# Side-chain changes in a minibinder against a ribosomal L7Ae/L30e/S12e/Gadd45 family protein

The target was a ribosomal L7Ae/L30e/S12e/Gadd45 family protein from Gemmatimonadota.

Target sequence: MTDEIAKRKALGLIGLGLRGRLAVVGVQQVRDAAKHGKLKVALVANDASKNSLDKVVGLLKAREVPVIDRLSALELGTVAGREAVAVIGVTNTGLARGIRDAFSGSAAEEVRGRSEPRTVRD

Starting binder sequence: SAARRAFVARGEPIFYSLFDRIDALEARLEAAGLGEELRDFITRLRHTLTEIAYDFLQRYWLNSDD

Predicted starting complex, target first:
């Protein structure tokens, strides 16, 4: 699975979560969900300002929320119906697993330092 | 497998169309002054549809390994 296909699958699931009100958008909403233990995975834009993300990233780490930083602010913004978005949090366990699995099937993300090609299964 | 992926791709717009109808229902309830009264019902409806759509996609899209 190419990185582009993995991104499209993940964005589809993020969009589904947003339509179902099982995801939250923005630094403050993500912090609130993380503080209340509702956050199952966080999508952090790979090109967002570090200043805008400092407090949310630290909280995500402290609460052991998995972080995915494979998507741009433009891509996250598009799925959220905005121009650009720095962070989206998913609050549903099944959706969060599906989003993480989309990137785990990607050769760029799943490879654990392996230098040889994978077998035909991938 | 290609046939499965084509089928799932056509199914995803159907689920999004159902979300559009839930949005329209919510708007009509708000206009009728019933938005607050039926908020829990709309929330449950969205959550249930989301879970069904995810289960459908997981069975036919995310776990395809033919």
């Amino acid at each position: 699975m190419t990185d582009e296909i993995a991104k499209r699958k993940a964005l589809g699931l993020i969009g589904l979560g947003l339509r179902g009100r099982l995801a939250v958008v923005g630094v403050q909403q993500v912090r609130d969900a993380a503080k209340h233990g509702k956050l199952k995975v966080a999508l952090v834009a790979n090109d967002a300002s570090k200043n805008s993300l400092d407090k949310v990233v630290g909280l995500l780490k402290a609460r052991e929320v998995p972080v995915i930083d494979r998507l741009s602010a433009l891509e996250l913004g598009t799925v959220a119906g905005r121009e650009a978005v720095a962070v989206i949090g998913v609050t549903n366990t099944g959706l969060a697993r599906g989003i993480r699995d989309a990137f785990s099937g990607s050769a760029a993300e799943e490879v654990r330092g392996r230098s040889e090609p994978r077998t035909v299964r991938d | 497998s290609a046939a499965r992926r084509a089928f799932v791709a056509r199914g995803e717009p159907i689920f999004y169309s159902l979300f559009d109808r839930i949005d329209a229902l919510e708007a009509r309830l708000e206009a009728a002054g019933l938005g607050e009264e039926l908020r829990d019902f709309i929330t449950r409806l969205r959550h249930t549809l989301t879970e069904i759509a995810y289960d459908f996609l997981q069975r036919y899209w995310l776990n395809s390994d033919d």

All structures and effects on binding described here were computed rather than measured, and may be mistaken.

## The region around target Arg19 and Gly20

The F19L change in the binder's first helix weakened the modelled interaction. In the parent sequence, Phe19 lay against target Leu16, Arg19 and Gly20. Leucine is also hydrophobic but lacks the broad, flat ring, and probably covered this surface less well. The mutant could not be placed reliably on the target and was not kept.

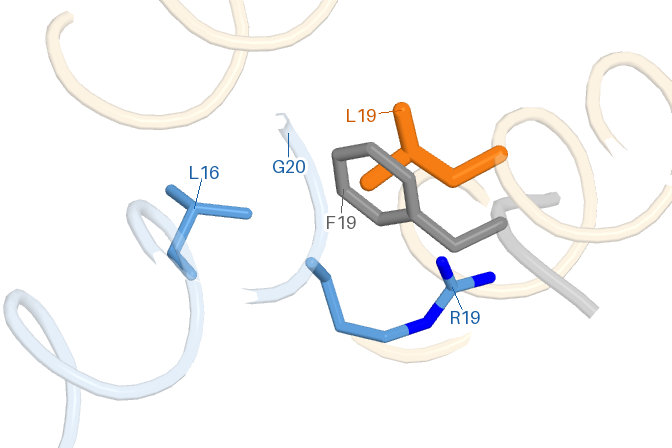
F19L beside target Leu16, Arg19 and Gly20, with the old side chain in gray, the new one in orange and target residues in blue. In every panel, a dashed line is a polar contact in that particular model; a bond that most other predictions lack is treated as absent in the text.

At the same position, F19Y was predicted to be tolerated, with no real gain or loss. Tyrosine touched the same three target residues, suggesting that the ring mattered and that a hydroxyl could be accommodated. Elsewhere, binder Trp61 gained contact with target Arg8, while binder Arg46 lost its hydrogen bond to the target Arg19 backbone. The parent sequence retained Phe19.

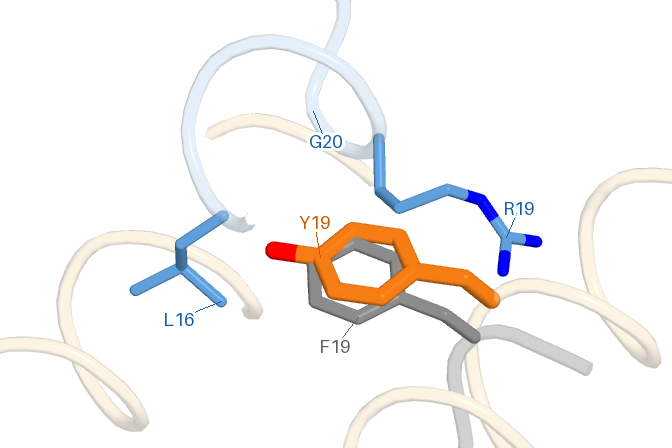
F19Y with target Leu16, Arg19 and Gly20.

R46L, in the second helix, was predicted to be severely damaging and was discarded. Binder Arg46 had donated a hydrogen bond to the backbone of target Arg19 and rested against Gly20 and Arg21, despite sharing the latter's positive charge. The mutant gave no dependable pose, but a leucine side chain is shorter and cannot donate that bond, which may account for the loss.

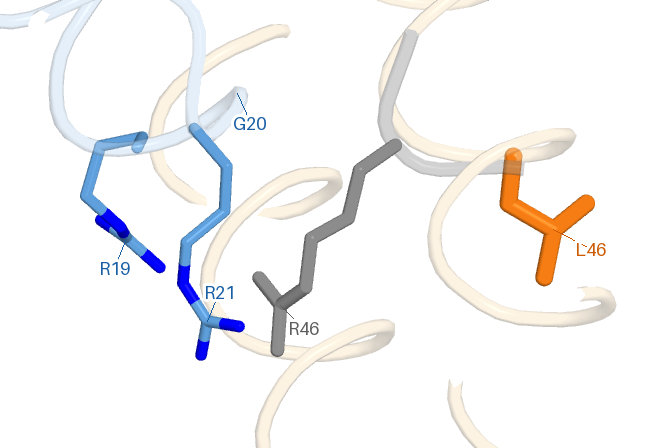
R46L overlaid on the parent pose, with target Arg19, Gly20 and Arg21.

The double mutant F19E/L62M was far inferior by the score and was also dropped. It put a carboxylate where the ring had covered target Leu16, Arg19 and Gly20, and replaced binder Leu62, a loop residue touching target Lys9. Partly burying a charge is a plausible cause, although the pose was uncertain and the effects of the two changes could not be separated.

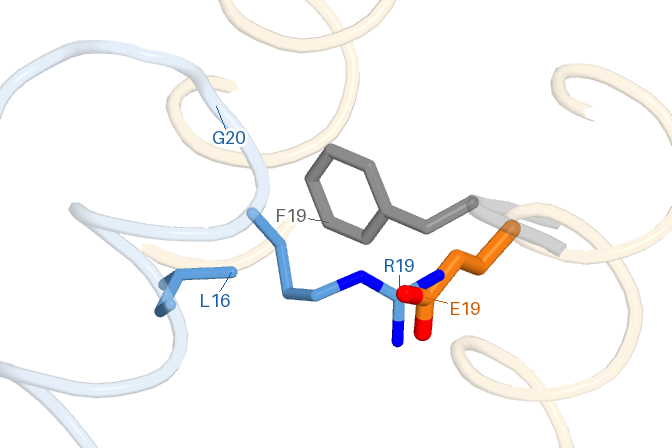
F19E overlaid on the parent pose, with target Leu16, Arg19 and Gly20.

With R46E, the modelled interaction became weaker, and Arg46 stayed. Glutamate might have paired with target Arg21 instead of repelling it, yet no convincing complex emerged. Like leucine, it has no side-chain donor for the target Arg19 backbone. Both results suggested that arginine's reach and hydrogen bonding outweighed the cost of the nearby like charge.

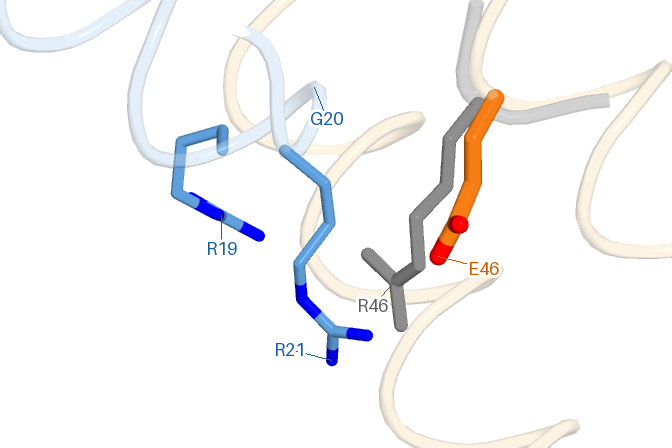
R46E overlaid on the parent pose, with target Arg19, Gly20 and Arg21.

## The hydrophobic surface around target Leu16

L57Q proved inferior by the score and was not adopted. Binder Leu57, in the second helix, only grazed target Leu13 and Leu16, so direct contacts explained little, and the mutant's placement was unreliable. A polar amide may have disturbed the hydrophobic edge of the interface or the binder's own packing.

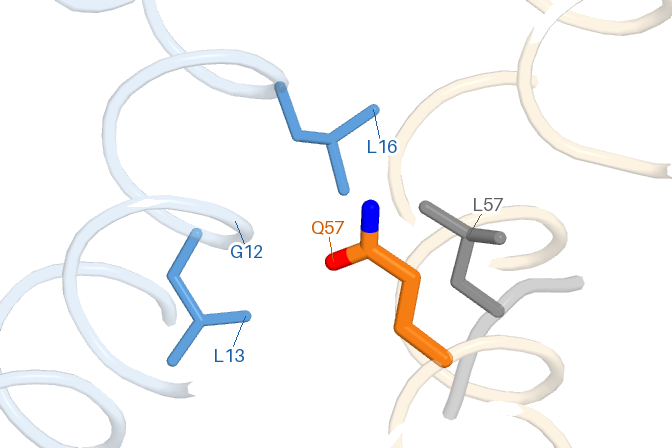
L57Q near target Gly12, Leu13 and Leu16.

F19V was predicted to be damaging, leaving the parent sequence unchanged. Valine is short, branches close to the backbone and probably could not span target Leu16, Arg19 and Gly20, though no trustworthy pose was available to confirm this. Of the replacements tried for binder Phe19, only aromatic tyrosine had matched it.

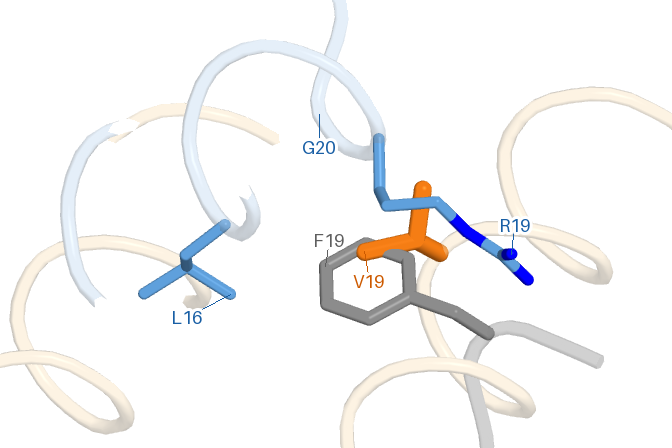
F19V with target Leu16, Arg19 and Gly20.

The modelled interaction was much weaker with T50N, which was rejected. Binder Thr50, in the second helix, had nestled against target Leu16 and Leu22. Asparagine is similar in size but has a polar amide and no methyl group to offer these leucines. The binding mode became uncertain, consistent with a site that needs some nonpolar surface.

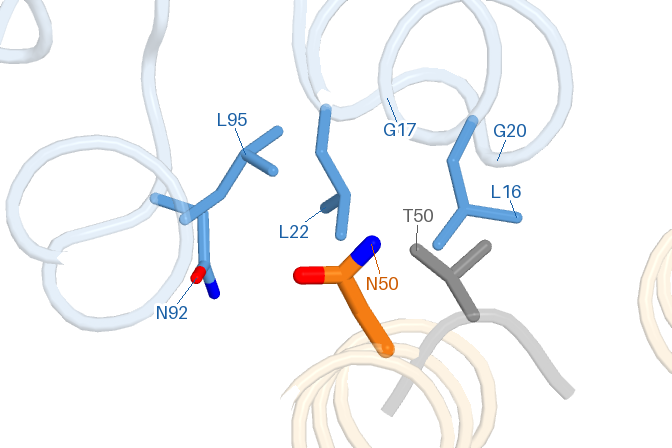
T50N among target Leu16, Gly20, Leu22 and Leu95.

## The first helix and target Arg19 and Arg21

The charge reversal E26R was far inferior by the score and was set aside. Binder Glu26 had formed a salt bridge with Arg21 in a target loop. The mutant had no well-defined pose, but arginine would remove that attraction and add positive charge where target Arg21 and binder Arg46 already lay close together.

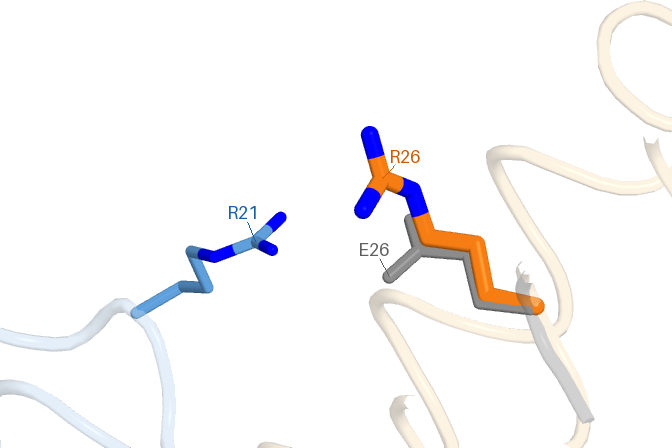
E26R overlaid on the parent pose, with target Arg21.

D23E weakened the modelled interaction and was not retained. Binder Asp23 had made a salt bridge with target Arg19, and glutamate preserved the charge while adding one methylene group. The longer side chain may have positioned its carboxylate less well, although the predicted complex was too uncertain to show this.

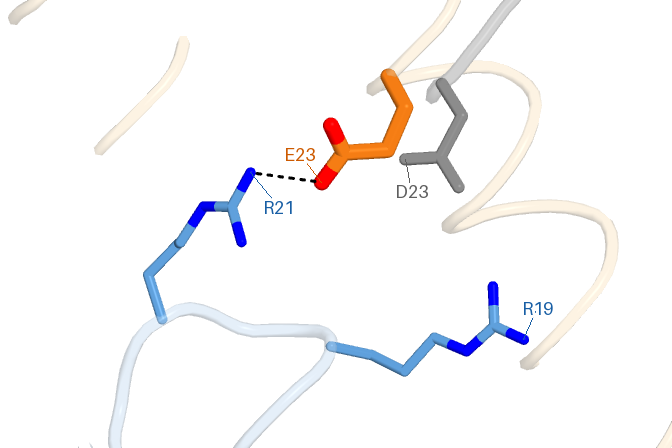
D23E with target Arg19 and Arg21.

Y16D/Q58K strengthened the modelled interaction and became the parent sequence. Binder Tyr16 had hydrogen-bonded to the backbone of target Gly12, whereas Asp16 formed a salt bridge with target Arg19, joining binder Asp20 and Asp23 around that residue. The backbone of binder Leu62 also gained a hydrogen bond to target Lys9. Position 58, in the second helix, made no lasting target contact as either glutamine or lysine. The new salt bridge was a plausible contributor, but neither change was tested alone.

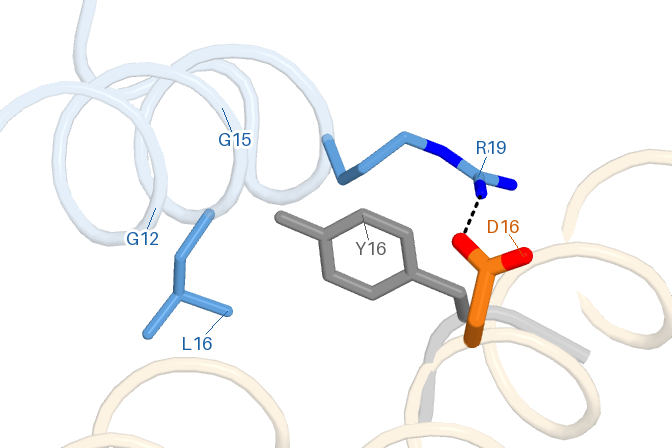
Y16D with target Gly12, Leu16 and Arg19.

Against this new parent sequence, E26M/D66E was predicted to be damaging and was not carried forward. Methionine gave up the salt bridge to target Arg21 and found no steady contact in its place. Binder Arg46 also lost its hydrogen bond to the target Arg19 backbone and its contact with Gly20. Residue 66, at the binder's C-terminus, engaged the target in neither form. Although the changes were not separated, the result agreed with E26R in suggesting that position 26 needed its negative charge.

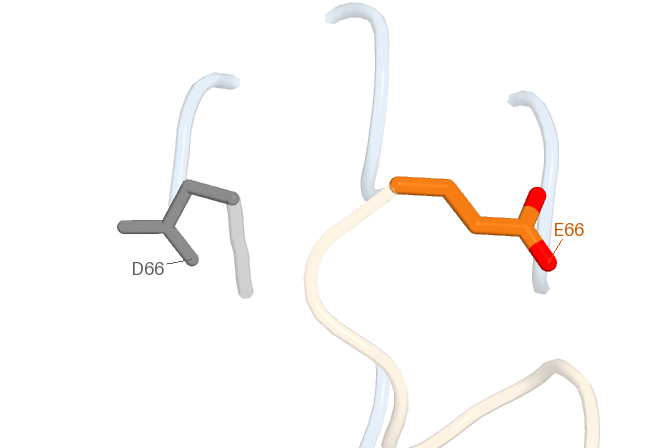
D66E, with the parent binder overlaid on the mutant pose and no target residue near enough to be drawn.

## The face of the target helix from Arg8 to Arg19

The triple mutant E12W/L38F/F41E was superior by the score, and all three changes entered the parent sequence. Binder Glu12, in the first helix, had made no persistent contact, but Trp12 reached target Leu16, adding a large nonpolar surface to a patch already met by binder Phe19, Thr50 and Ala53. Positions 38 and 41, in the second helix, had no steady target contact before or after. The tryptophan offered the most visible explanation, though the other changes could have acted through the binder's fold.

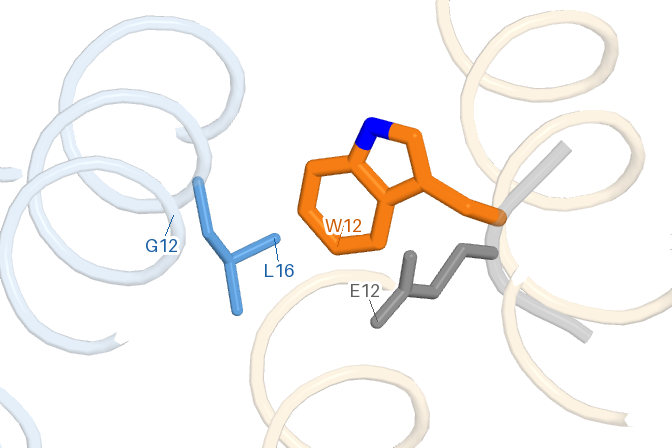
E12W with target Gly12 and Leu16.

W61D produced a weaker modelled interaction, so Trp61 was kept. At the end of the binder's second helix, this tryptophan had covered target Arg8, Lys9 and Gly12, and its backbone had hydrogen-bonded to Lys9. Aspartate exchanged these contacts for a salt bridge with Lys9. An ion pair that was probably exposed to water apparently could not replace the indole's broad packing.

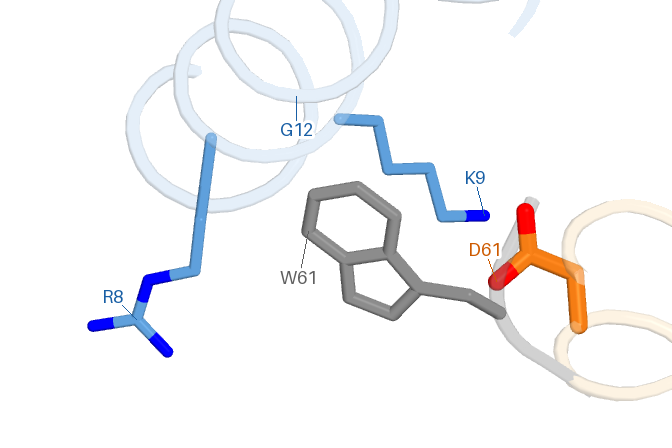
W61D with target Arg8, Lys9 and Gly12.

For W12Y/D23W/H47Y the predicted damage was large, and the mutant was abandoned. It shrank the ring touching target Leu16, removed the salt bridge from binder Asp23 to target Arg19, and enlarged binder His47, which had leaned against target Leu22 from the second helix. Lost charge pairing and crowding were both possible, but with three changes and no reliable pose, no single cause could be assigned.

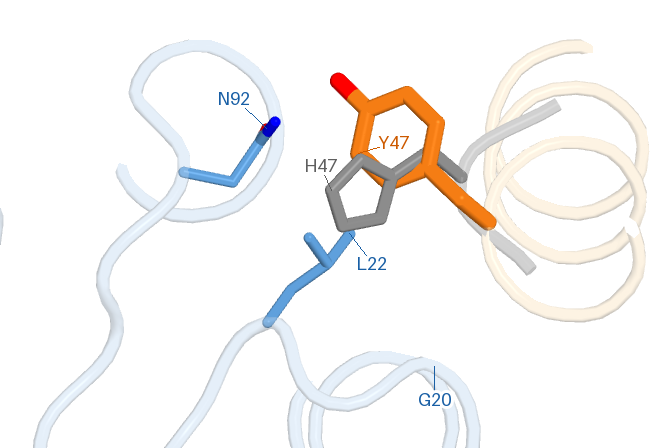
H47Y with target Gly20, Leu22 and Asn92.

## Positions along the interface rim

D16E was predicted to be advantageous and was incorporated into the parent sequence. Both acids formed a salt bridge with target Arg19, so the contacts alone did not explain the gain. Glutamate may have reached the arginine with less strain, and it generally suits a helix better than aspartate. The same change had scored worse at binder position 23, indicating that the preferred length depended on the site.

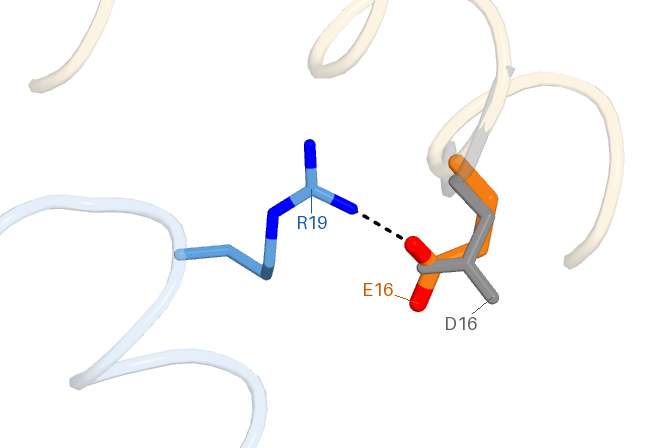
D16E with target Arg19.

With P13A the modelled interaction grew stronger, and this change too was carried forward. Neither proline nor alanine at binder position 13 held a contact with the target, so the effect was presumably indirect. Proline lacks the backbone NH needed for helical hydrogen bonding, and alanine may have steadied the stretch of the first helix that presents Trp12 and Glu16.

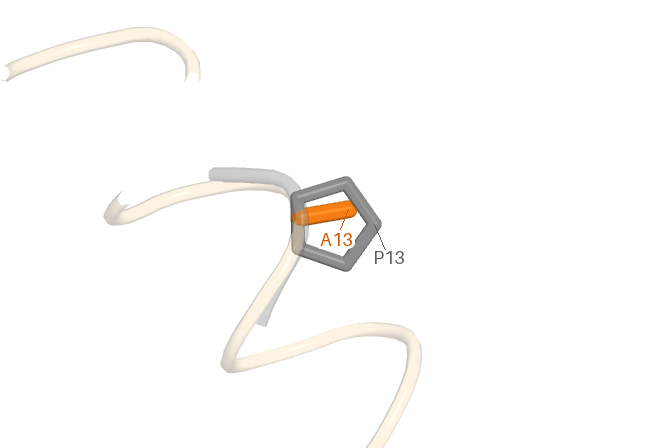
P13A, with no target residue near enough to be drawn.

E51Q was predicted to be tolerated, scoring about level with the parent sequence, and was not adopted. Binder Glu51, in the second helix, had no stable target contact. Glutamine touched Thr119 and Val120 near the target's C-terminus and hydrogen-bonded to the Val120 backbone, while binder Tyr54 lost its hydrogen bond to the target Gly94 backbone. The gain and loss may have offset each other.

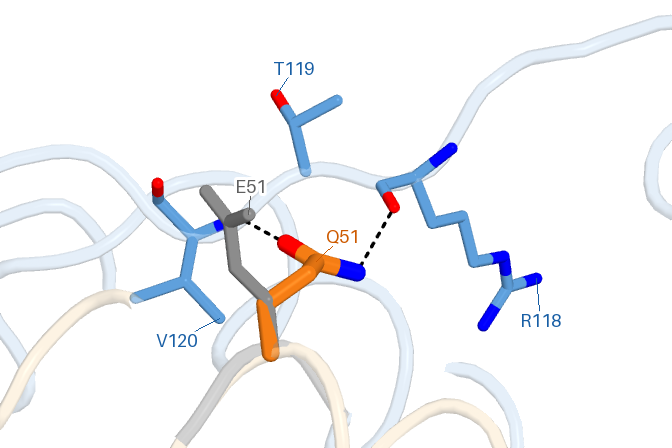
E51Q, with the parent binder overlaid on the mutant pose, beside target Arg118, Thr119 and Val120.

## The complete interface

The best design was the P13A mutant, which differed from the start by E12W/P13A/Y16E/L38F/F41E/Q58K. It was far superior to the starting binder by the score, and its interface was predicted with confidence.

Final binder sequence: SAARRAFVARGWAIFESLFDRIDALEARLEAAGLGEEFRDEITRLRHTLTEIAYDFLKRYWLNSDD

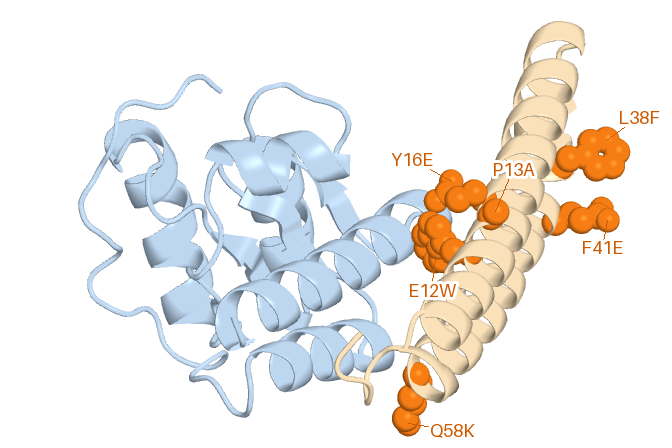
The whole final complex, with the target in pale blue, the binder in pale orange and side chains that differ from the start as orange spheres.

The predictions favored nonpolar cover for target Leu16 and its surroundings: an aromatic ring at binder position 19, threonine rather than asparagine at 50, and leucine rather than glutamine at 57. Binder Trp12 extended this cover, though its benefit was never isolated, and Trp61 across target Arg8, Lys9 and Gly12 was preferred to a charge pair. Binder His47 met target Leu22, Ala53 met Leu16, and Tyr54 met Leu13, Leu95 and the Gly94 backbone, but none of these was changed alone. The backbones of binder Leu62 and Ser64 hydrogen-bonded to target Lys9.

Around the target's arginines, the predictions favored acids of suitable length: binder Glu16, Asp20 and Asp23 for target Arg19, and binder Glu26 for target Arg21. They also favored keeping binder Arg46, which reached the target Arg19 backbone despite the neighboring positive charge, and using alanine rather than proline at binder position 13. They weighed against removing the rings at binder positions 19 and 61, placing polar amides against the target's leucines, lengthening Asp23, and neutralizing or reversing the charge at 26 or 46.